Q: What is the starting design, and how does it sit on its target?

A: It is an antibody Fv directed at acylphosphatase. Every structure and effect here is computed, and none has been checked by experiment.

Target: MQRVQILVSGKVQMVFFRVYTQKFARELSDVSGYVRNLPDGRVEILAEGSKESLAKLVNWAQKKGSPGSRVTKTDVKWNEIKIREYSDFQITY

Starting design: VH: QVQLKESGPGILQPSQTLSLTCSFSGFSLDEFGFMFSWIRQPSGKGLEWLAHINYIDGKAYNPSLKSRLKISKDTSNNQVFLKITSVDTADTATYYCVQIGNGYWGQGTSVTVSS VL: DIVLTQSPGSLAVSLGQRATISCRASESVVRLGQSYLHWYQQKPGQPPKLLIYRASERDSGIPDRFSGSGSRTDFTLTINPVEADDVATYYCQQHKTVLMTFGAGTKLEIK

Folding the sequences together gives this model.
């Protein structure tokens, strides 16, 4: 099982990015974690799940995002985990 | 290598506030989304979860104790704290700081509440 | 709260024999396609040590004689063969929800 941190740069706040992230993550069925706006204008996605599902989430954040968003950069960090620490996928602040 | 170390008062009187500190090394609170828990164990008895705090200050408490518990963190000093108000002899236990996600446990700190 | 019931409360097993420890959950501990049921070993005077996570995955450095099995509500820790170093109390733990709970423990002794 993996954990990934995705820091998303660009026009990604005030464009429903977090809502669409939550929707996509929940459709993957095995993903938990959170998405939030950062004070510096980026969006942070922290997700736990299978490598396969998380790779889909990373790709969505890199290449699609929300309809009104424009993603210019993603910074992605992976780590292996043994025990999932989040029970659902939530928008946080 | 990750290490967690608890510290506390050792002994206190009924009605006082128990203050516990977990100091950790081998990682930073703000570099990755880790979650920390406080778990206690009375001598010769089982394990009881008290509270946890996550990287983004999300908190949860054992419902039977929640009115007496407060968890917090100091990211710059790599510390997590627990306060238990209005202690009595039932709060006598070894207290552990735990990173459940990877199975990291501190050595525990013994706390005795005596009259 | 999810109640975990361990049985037996204690057992004595001869060296080289099999020990079987049961953990039953009051409701399913399956979420997101995984069992959120874990096993810990606690030796006297030491903190608990992770043995088995997600019902059946051995932690790093845990010998093959420790195995976990089960599903949904009924879980088993098996130690085979039992060695002298296995004298400890064993706990099951669930983290399906934000409210984690533990079984009452099972003491293993060598007879």
């Amino acid at each position: 099982m993996q954990r990934v941190q995705i820091l998303v740069s660009g026009k990604v706040q005030m464009v429903f990015f977090r809502v669409y992230t939550q929707k996509f993550a929940r459709e993957l069925s095995d993903v938990s974690g959170y998405v939030r706006n950062l004070p510096d204008g980026r969006v942070e996605i922290l997700a736990e799940g299978s490598k396969e599902s998380l790779a889909k989430l990373v790709n969505w954040a890199q290449k699609k995002g929300s309809p009104g968003s424009r993603v210019t950069k993603t910074d992605v960090k992976w780590n292996e985990i043994k025990i999932r620490e989040y029970s659902d996928f939530q928008i946080t602040y | 290598q990750v290490q967690l170390k608890e510290s506390g008062p050792g002994i206190l009187q009924p009605s006082q506030t128990l203050s516990l500190t977990c100091s950790f090394s081998g990682f930073s609170l703000d570099e990755f989304g880790f979650m920390f828990s406080w778990i206690r164990q009375p001598s010769g008895k089982g394990l009881e979860w008290l509270a946890h705090i996550n990287y983004i200050d999300g908190k949860a408490y054992n419902p039977s104790l929640k009115s007496r518990l407060k968890i917090s963190k100091d990211t710059s000093n790599n510390q997590v704290f627990l306060k238990i108000t209005s202690v009595d002899t039932a709060d006598t236990a070894t207290y552990y700081c735990v990173q459940i996600g990877n199975g990291y446990w501190g050595q525990g700190t013994s706390v005795t509440v005596s009259s | 709260d999810i109640v975990l019931t361990q049985s037996p409360g204690s057992l004595a097993v001869s060296l080289g024999q099999r020990a079987t420890i049961s953990c039953r959950a009051s409701e399913s501990v399956v979420r997101l396609g995984q069992s959120y049921l874990h096993w810990y070993q606690q030796k006297p005077g030491q903190p608990p040590k992770l043995l088995i996570y997600r019902a059946s995955e051995r932690d790093s450095g845990i010998p093959d004689r420790f195995s976990g099995s089960g599903s949904r509500t009924d879980f088993t820790l098996t130690i085979n063969p039992v060695e002298a170093d296995d004298v400890a109390t064993y706990y099951c733990q669930q983290h399906k929800t934000v409210l984690m709970t533990f079984g009452a423990g099972t003491k293993l002794e060598i007879k």

H: and L: mark the binder's heavy and light chains, each numbered sequentially; unprefixed residues are the target's. CDR-H3 and the light chain gather around the target loop from Lys82 to Ser87, while CDR-H1 and CDR-H2 reach strands carrying Arg3, Tyr34 and Arg36. Each step alters the template, the best design so far.

Q: Do H:I56P and L:D59L improve complementarity at the interface?

A: No, predicted binding is about unchanged, so the template stays. In CDR-H2, proline keeps the isoleucine's contacts with Tyr34 and Arg36 but loses Thr92. In CDR-L2, leucine still touches Lys82 but cannot form the aspartate's salt bridge. New contacts with Tyr86, from H:Met35 and H:Asn54, may offset these losses.

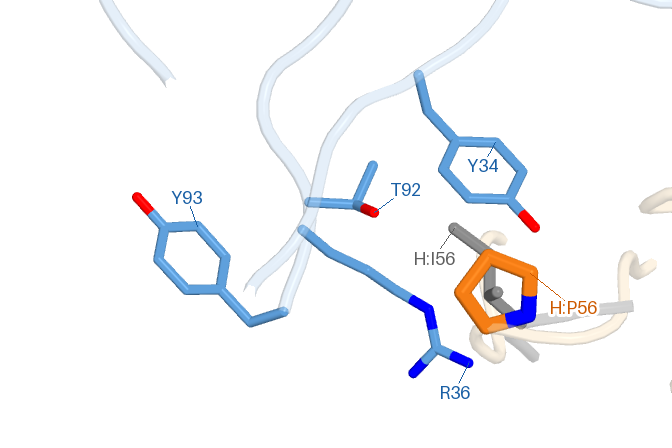
H:I56P beside Tyr34, Arg36 and Thr92, with the old side chain gray, the new one orange and target residues blue. Here and below, any dashes link polar atoms that lie close in one sampled model; the text goes by what most predictions agree on, which may be fewer bonds.

Q: After L:H38F and L:R54K, does the binder attach better?

A: No, it is predicted to attach far less well. L:His38 lies against Ile83, while L:Arg54 touches Met1 and hydrogen-bonds to the Lys82 backbone. No reliable pose emerges with the replacements, so the cause is unclear.

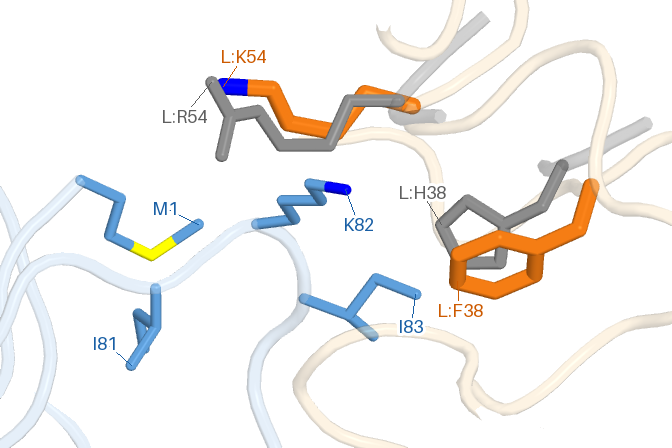
L:R54K and L:H38F near Met1, Lys82 and Ile83.

Q: Could H:N102H with L:D59L cost the binder some grip?

A: Yes, the modelled grip loosens. H:Asn102 in CDR-H3 only grazes Glu80, Ile81 and Lys82. Histidine hydrogen-bonds to Asn79 and the Glu80 backbone and meets Ile81, while leucine again gives up the Lys82 salt bridge. Since L:D59L was tolerated in another pairing, histidine is a suspect despite its extra contacts.

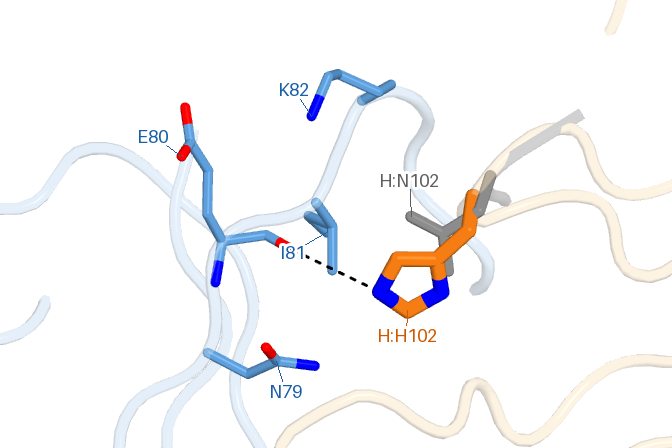
H:N102H beside Asn79, Glu80, Ile81 and Lys82.

Q: Do L:L32Y and L:H38W make the surfaces fit better?

A: No, predicted binding worsens sharply, with no trustworthy pose. These CDR-L1 residues originally rest on Arg84 and Ile83, respectively. Larger rings may crowd that loop. Both pairs that replace L:His38 fare badly, though neither isolates it.

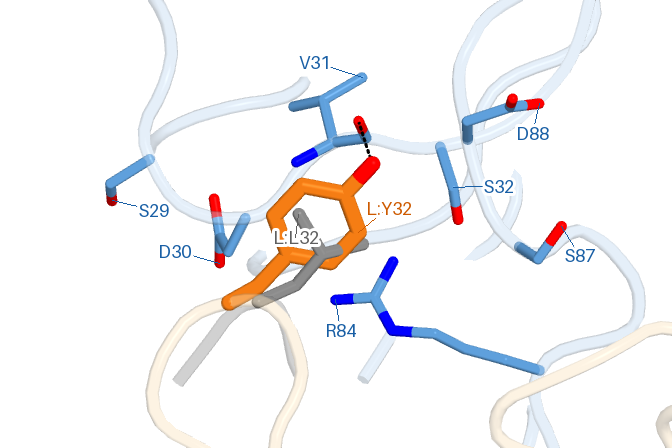
L:L32Y near Asp30, Ser32 and Arg84.

Q: With H:G33E and L:L32N, is the attachment stronger?

A: No, it is expected to be weaker. Glutamate in CDR-H1 keeps the glycine's backbone hydrogen bond to Arg3 but adds no salt bridge. Asparagine touches Ser29 instead of Arg84, where the leucine rests. An unpaired charge or the lost nonpolar contact could be responsible.

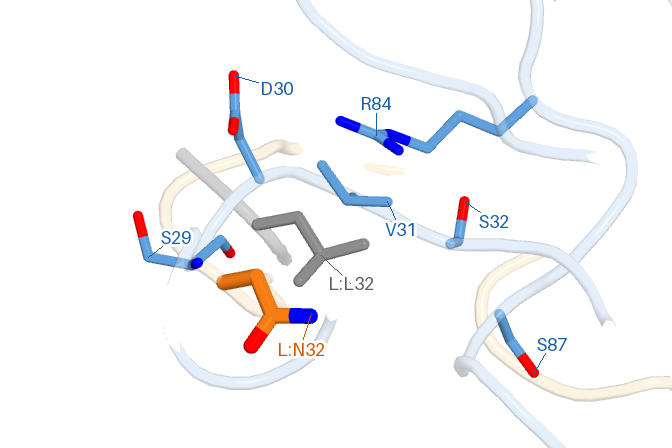
L:L32N near Ser29 and Arg84.

Q: Might L:Y53D loosen the hold?

A: Yes, the predicted hold loosens. This framework tyrosine lies against Lys82 and Ile83. Aspartate could in principle pair with the lysine, but it lacks the ring's broad surface, which may matter more. Its pose is too uncertain to tell.

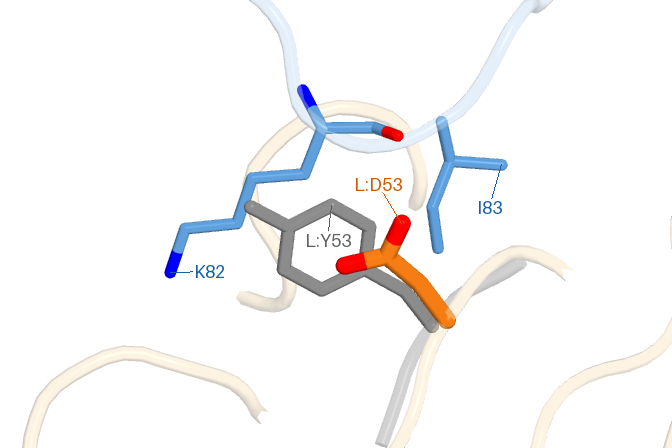
L:Y53D beside Lys82 and Ile83.

Q: Does L:Y53W improve the fit?

A: No, computed binding worsens greatly, again without a dependable pose. Tryptophan is aromatic too, but bulkier. With aspartate also losing, the site by Lys82 and Ile83 seems to favor tyrosine's particular size and shape.

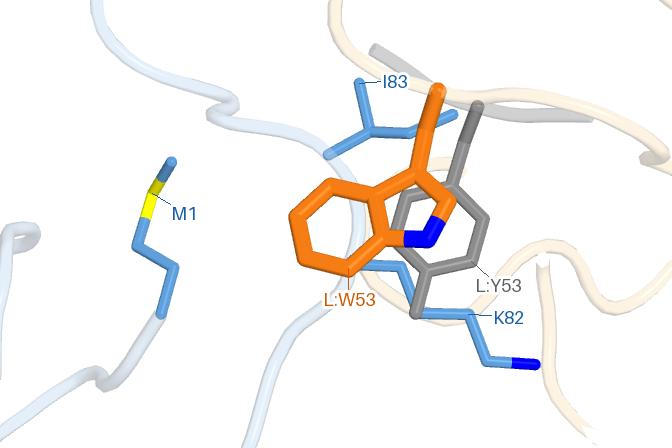
L:Y53W near Met1, Lys82 and Ile83.

Q: Does the binder attach better after H:G33I and H:G58Q?

A: Yes, it is predicted to attach better, and this becomes the template. Where glycine offers Arg3 only a backbone bond, isoleucine lays a nonpolar side chain against Arg3 and Leu46. Glutamine gives a previously idle CDR-H2 position a hydrogen bond to Thr92. H:Phe34 also gains Ile81 and Glu85, and L:Leu32 gains Ser32, while H:Phe32 leaves Asn79 and H:Tyr55 leaves Tyr34. Either change could supply the benefit.

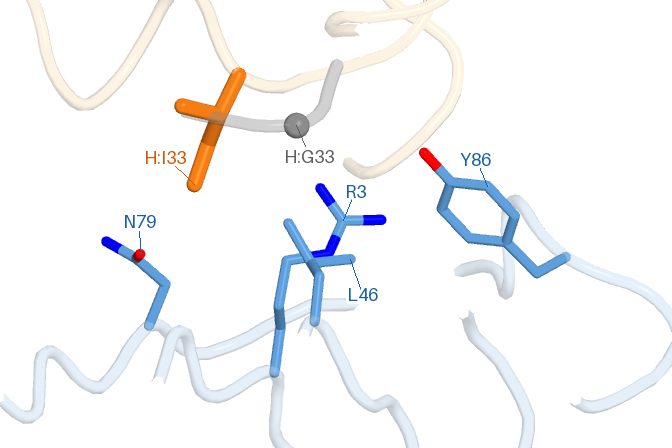
H:G33I beside Arg3 and Leu46.

Q: Could H:I56F and H:G101V weaken the grip?

A: Yes, the modelled grip weakens drastically, and no convincing pose remains. H:Ile56 sits on Tyr34, Arg36 and Thr92, while H:Gly101 in CDR-H3 bonds through its backbone to Lys82, Ile83 and Glu85. Branched valine may obstruct that close approach, or phenylalanine may overfill its site.

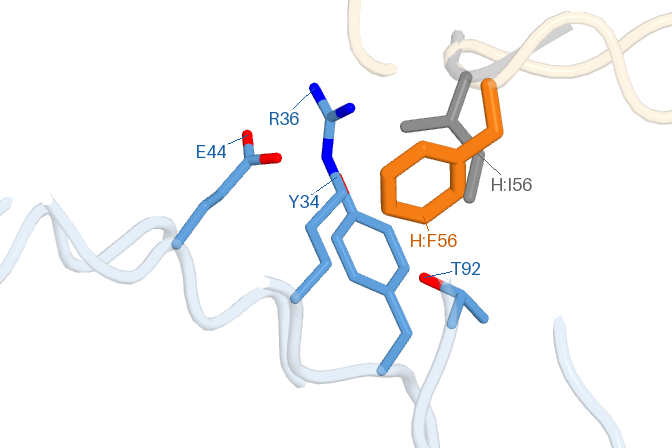
H:I56F near Tyr34, Arg36 and Thr92.

Q: Is complementarity better with H:N102W?

A: No, predicted binding worsens. Tryptophan presses on Glu80, which asparagine only brushes, and H:Phe34 loses Ile81. A large ring seems poorly suited to this polar spot and may disturb the neighboring packing.

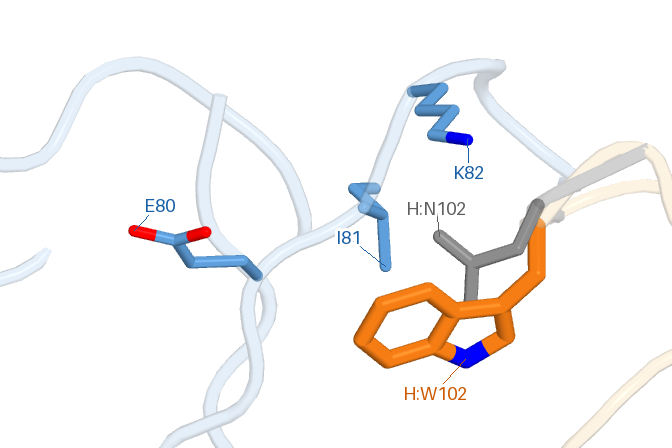
H:N102W beside Glu80, Ile81 and Lys82.

Q: Does H:G103V help the binder attach?

A: Yes, the computed attachment is better, and valine joins the template. Glycine at this CDR-H3 position makes no lasting contact, whereas valine meets Ile83. As the only change, it earns the credit, probably by covering more of that hydrophobic side chain.

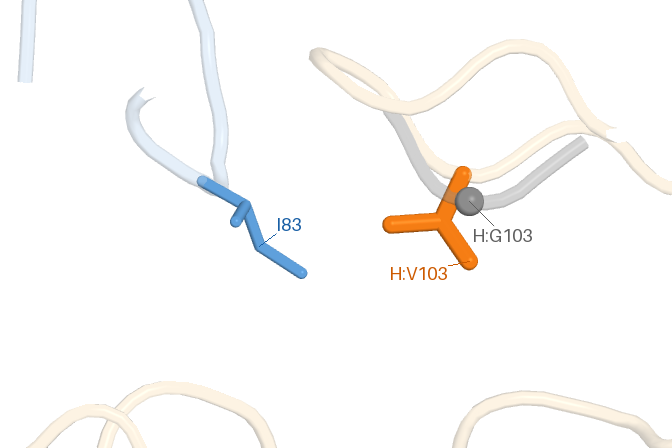
H:G103V beside Ile83.

Q: Could H:N102D cost some grip?

A: Yes, the grip is predicted to loosen. Aspartate gains a backbone hydrogen bond to Lys82, but puts negative charge near Glu80, which may repel it. Elsewhere, H:Asn54 shifts from Tyr86 to Glu85, H:Ile100 shifts from Glu85 to Ile83, and H:Asp30 loses a salt bridge with Lys77.

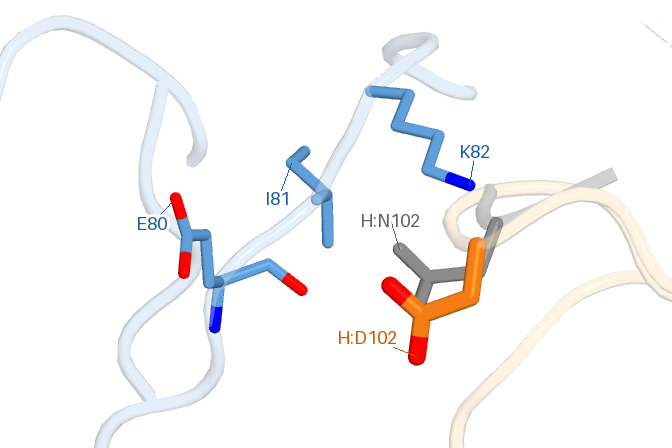
H:N102D near Glu80, Ile81 and Lys82.

Q: Does L:R54V improve the match with the target?

A: No, predicted binding stays about level, and arginine remains. Valine loses Met1 and the bond to the Lys82 backbone, while L:Gln34 gains a hydrogen bond to Arg84. The arginine thus looks dispensable, which casts more suspicion on L:H38F in the earlier pair, although lysine is untested alone.

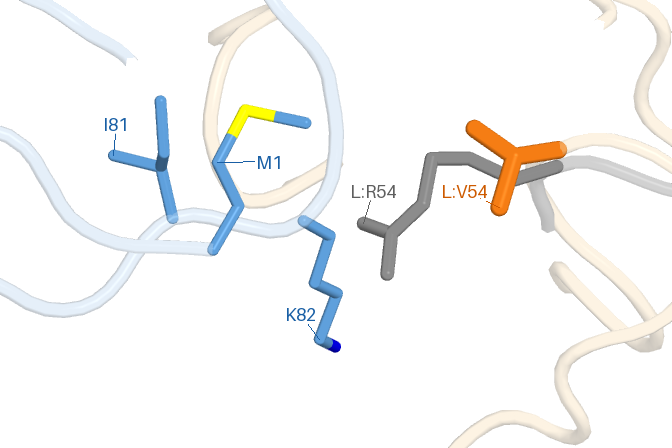
L:R54V near Met1 and Lys82.

Q: After L:Y36S and L:H95S, does the binder hold on better?

A: Yes, it is expected to hold better, and both serines enter the template. In CDR-L1, serine gives up the tyrosine's packing and hydrogen bond with Arg84, and L:Gln34 bonds to that arginine instead. In CDR-L3, histidine and serine alike only skim the target. Smaller residues may let the loop settle, but the contacts do not explain the gain: the same glutamine bond appears with L:R54V without a net benefit.

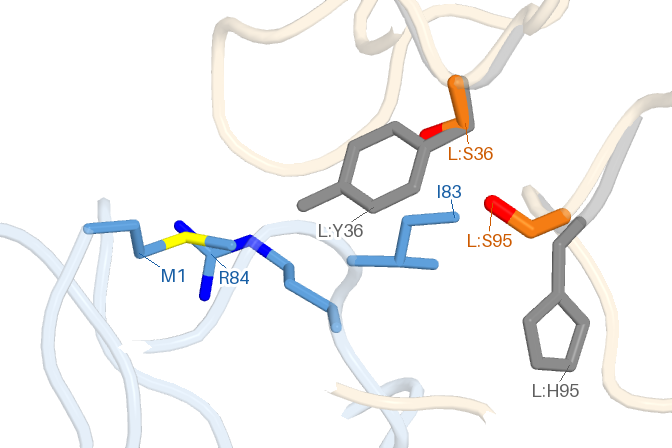
L:Y36S and L:H95S near Ile83 and Arg84.

Q: Might H:G101A weaken the hold?

A: No, the modelled hold stays about as before, and glycine is kept. Alanine preserves the backbone bonds to Lys82, Ile83 and Glu85, and adds contact with Ile81 and Glu85. There seems to be room for a methyl group, but little reward.

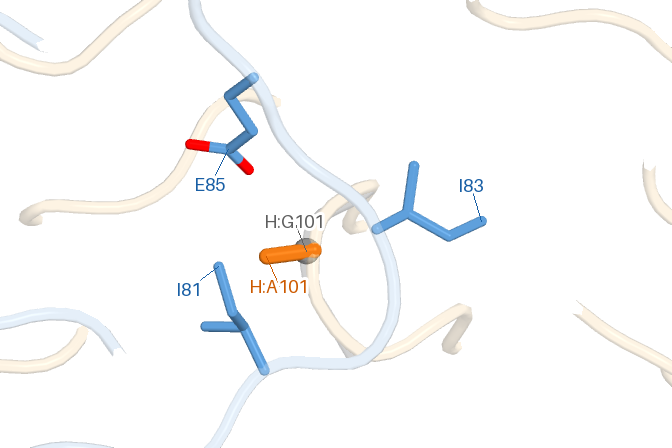
H:G101A beside Ile81, Ile83 and Glu85.

Q: Do H:N102S and L:L32V improve complementarity?

A: No, predicted binding worsens. In this template H:Asn102 hydrogen-bonds to the Glu80 backbone, and the shorter serine loses that bond. Valine keeps the leucine's contacts with Asp30 and Arg84 but misses Ser32. H:Val103 gains Lys82, yet one or both shortened side chains apparently cost more.

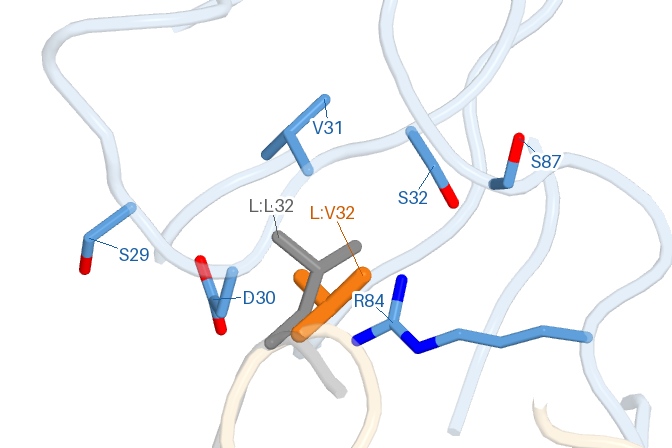
L:L32V near Asp30, Ser32 and Arg84.

Q: Does the binder attach better with H:N54Y?

A: No, it is predicted to attach about as before, so the template stands. Tyrosine in CDR-H2 keeps the asparagine's contact with Tyr86 and adds a hydrogen bond to the Glu85 backbone. That bond may merely replace one with water.

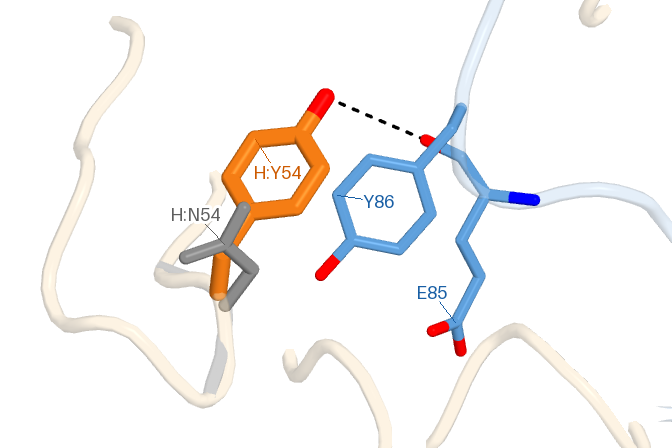
H:N54Y beside Glu85 and Tyr86.

Q: Could H:Y55V and H:G101S loosen the grip?

A: No, the computed grip is much the same, and neither is kept. Valine rests on Tyr34, which the tyrosine only brushes. Serine retains the backbone pairing with Lys82 and Ile83, touches Ile81 and hydrogen-bonds to Glu85, while H:Phe34 loses Glu85. As with alanine, a small side chain seems tolerated at H:101.

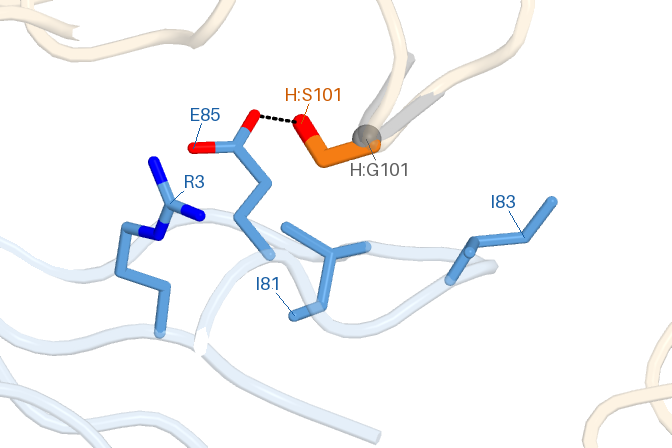
H:G101S near Ile81, Ile83 and Glu85.

Q: Which design comes out best overall?

A: The one carrying H:G33I, H:G58Q, H:G103V, L:Y36S and L:H95S. It is predicted to bind far better than the start, with a confidently modelled interface, although the bond from H:Gln58 to Thr92 is no longer evident.

Final design: VH: QVQLKESGPGILQPSQTLSLTCSFSGFSLDEFIFMFSWIRQPSGKGLEWLAHINYIDQKAYNPSLKSRLKISKDTSNNQVFLKITSVDTADTATYYCVQIGNVYWGQGTSVTVSS VL: DIVLTQSPGSLAVSLGQRATISCRASESVVRLGQSSLHWYQQKPGQPPKLLIYRASERDSGIPDRFSGSGSRTDFTLTINPVEADDVATYYCQQSKTVLMTFGAGTKLEIK

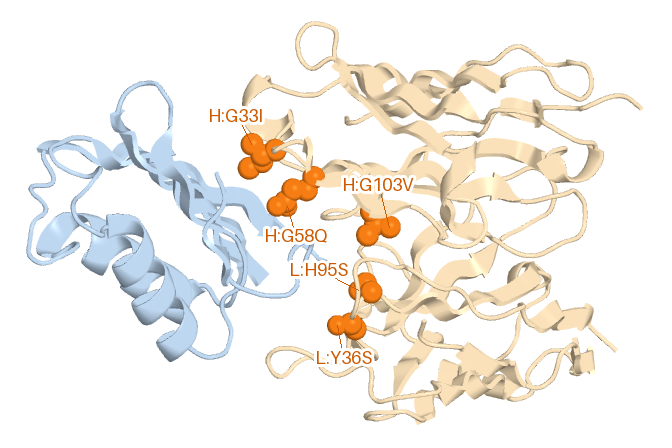
The whole final complex, with the target pale blue, the binder pale orange and side chains that differ from the start as orange spheres.

Q: What does this target want from a binder?

A: The predictions favor a close fit around Lys82 to Glu85. H:101 supplies backbone hydrogen bonds and works as glycine, alanine or serine. Ile83 favors nonpolar cover from H:Val103, with L:His38 alongside, and Lys82 favors tyrosine at L:53. Asparagine at H:102, bonding to the Glu80 backbone, outperforms every replacement tried. Around Arg84, the favored arrangement is L:Leu32 for packing and L:Gln34 for hydrogen bonding, with serines at L:36 and L:95, supported only as a pair. On the strands, nonpolar H:Ile33 covers Arg3 and Leu46, its benefit seen only together with H:Gln58, and H:Ile56 covers Tyr34 and Arg36.

The predictions argue against tryptophan or aspartate at H:102 and L:53. Paired changes also advise caution with larger rings at L:32, L:38 and H:56, and with valine at H:101. Extra contacts alone do not ensure better predicted binding.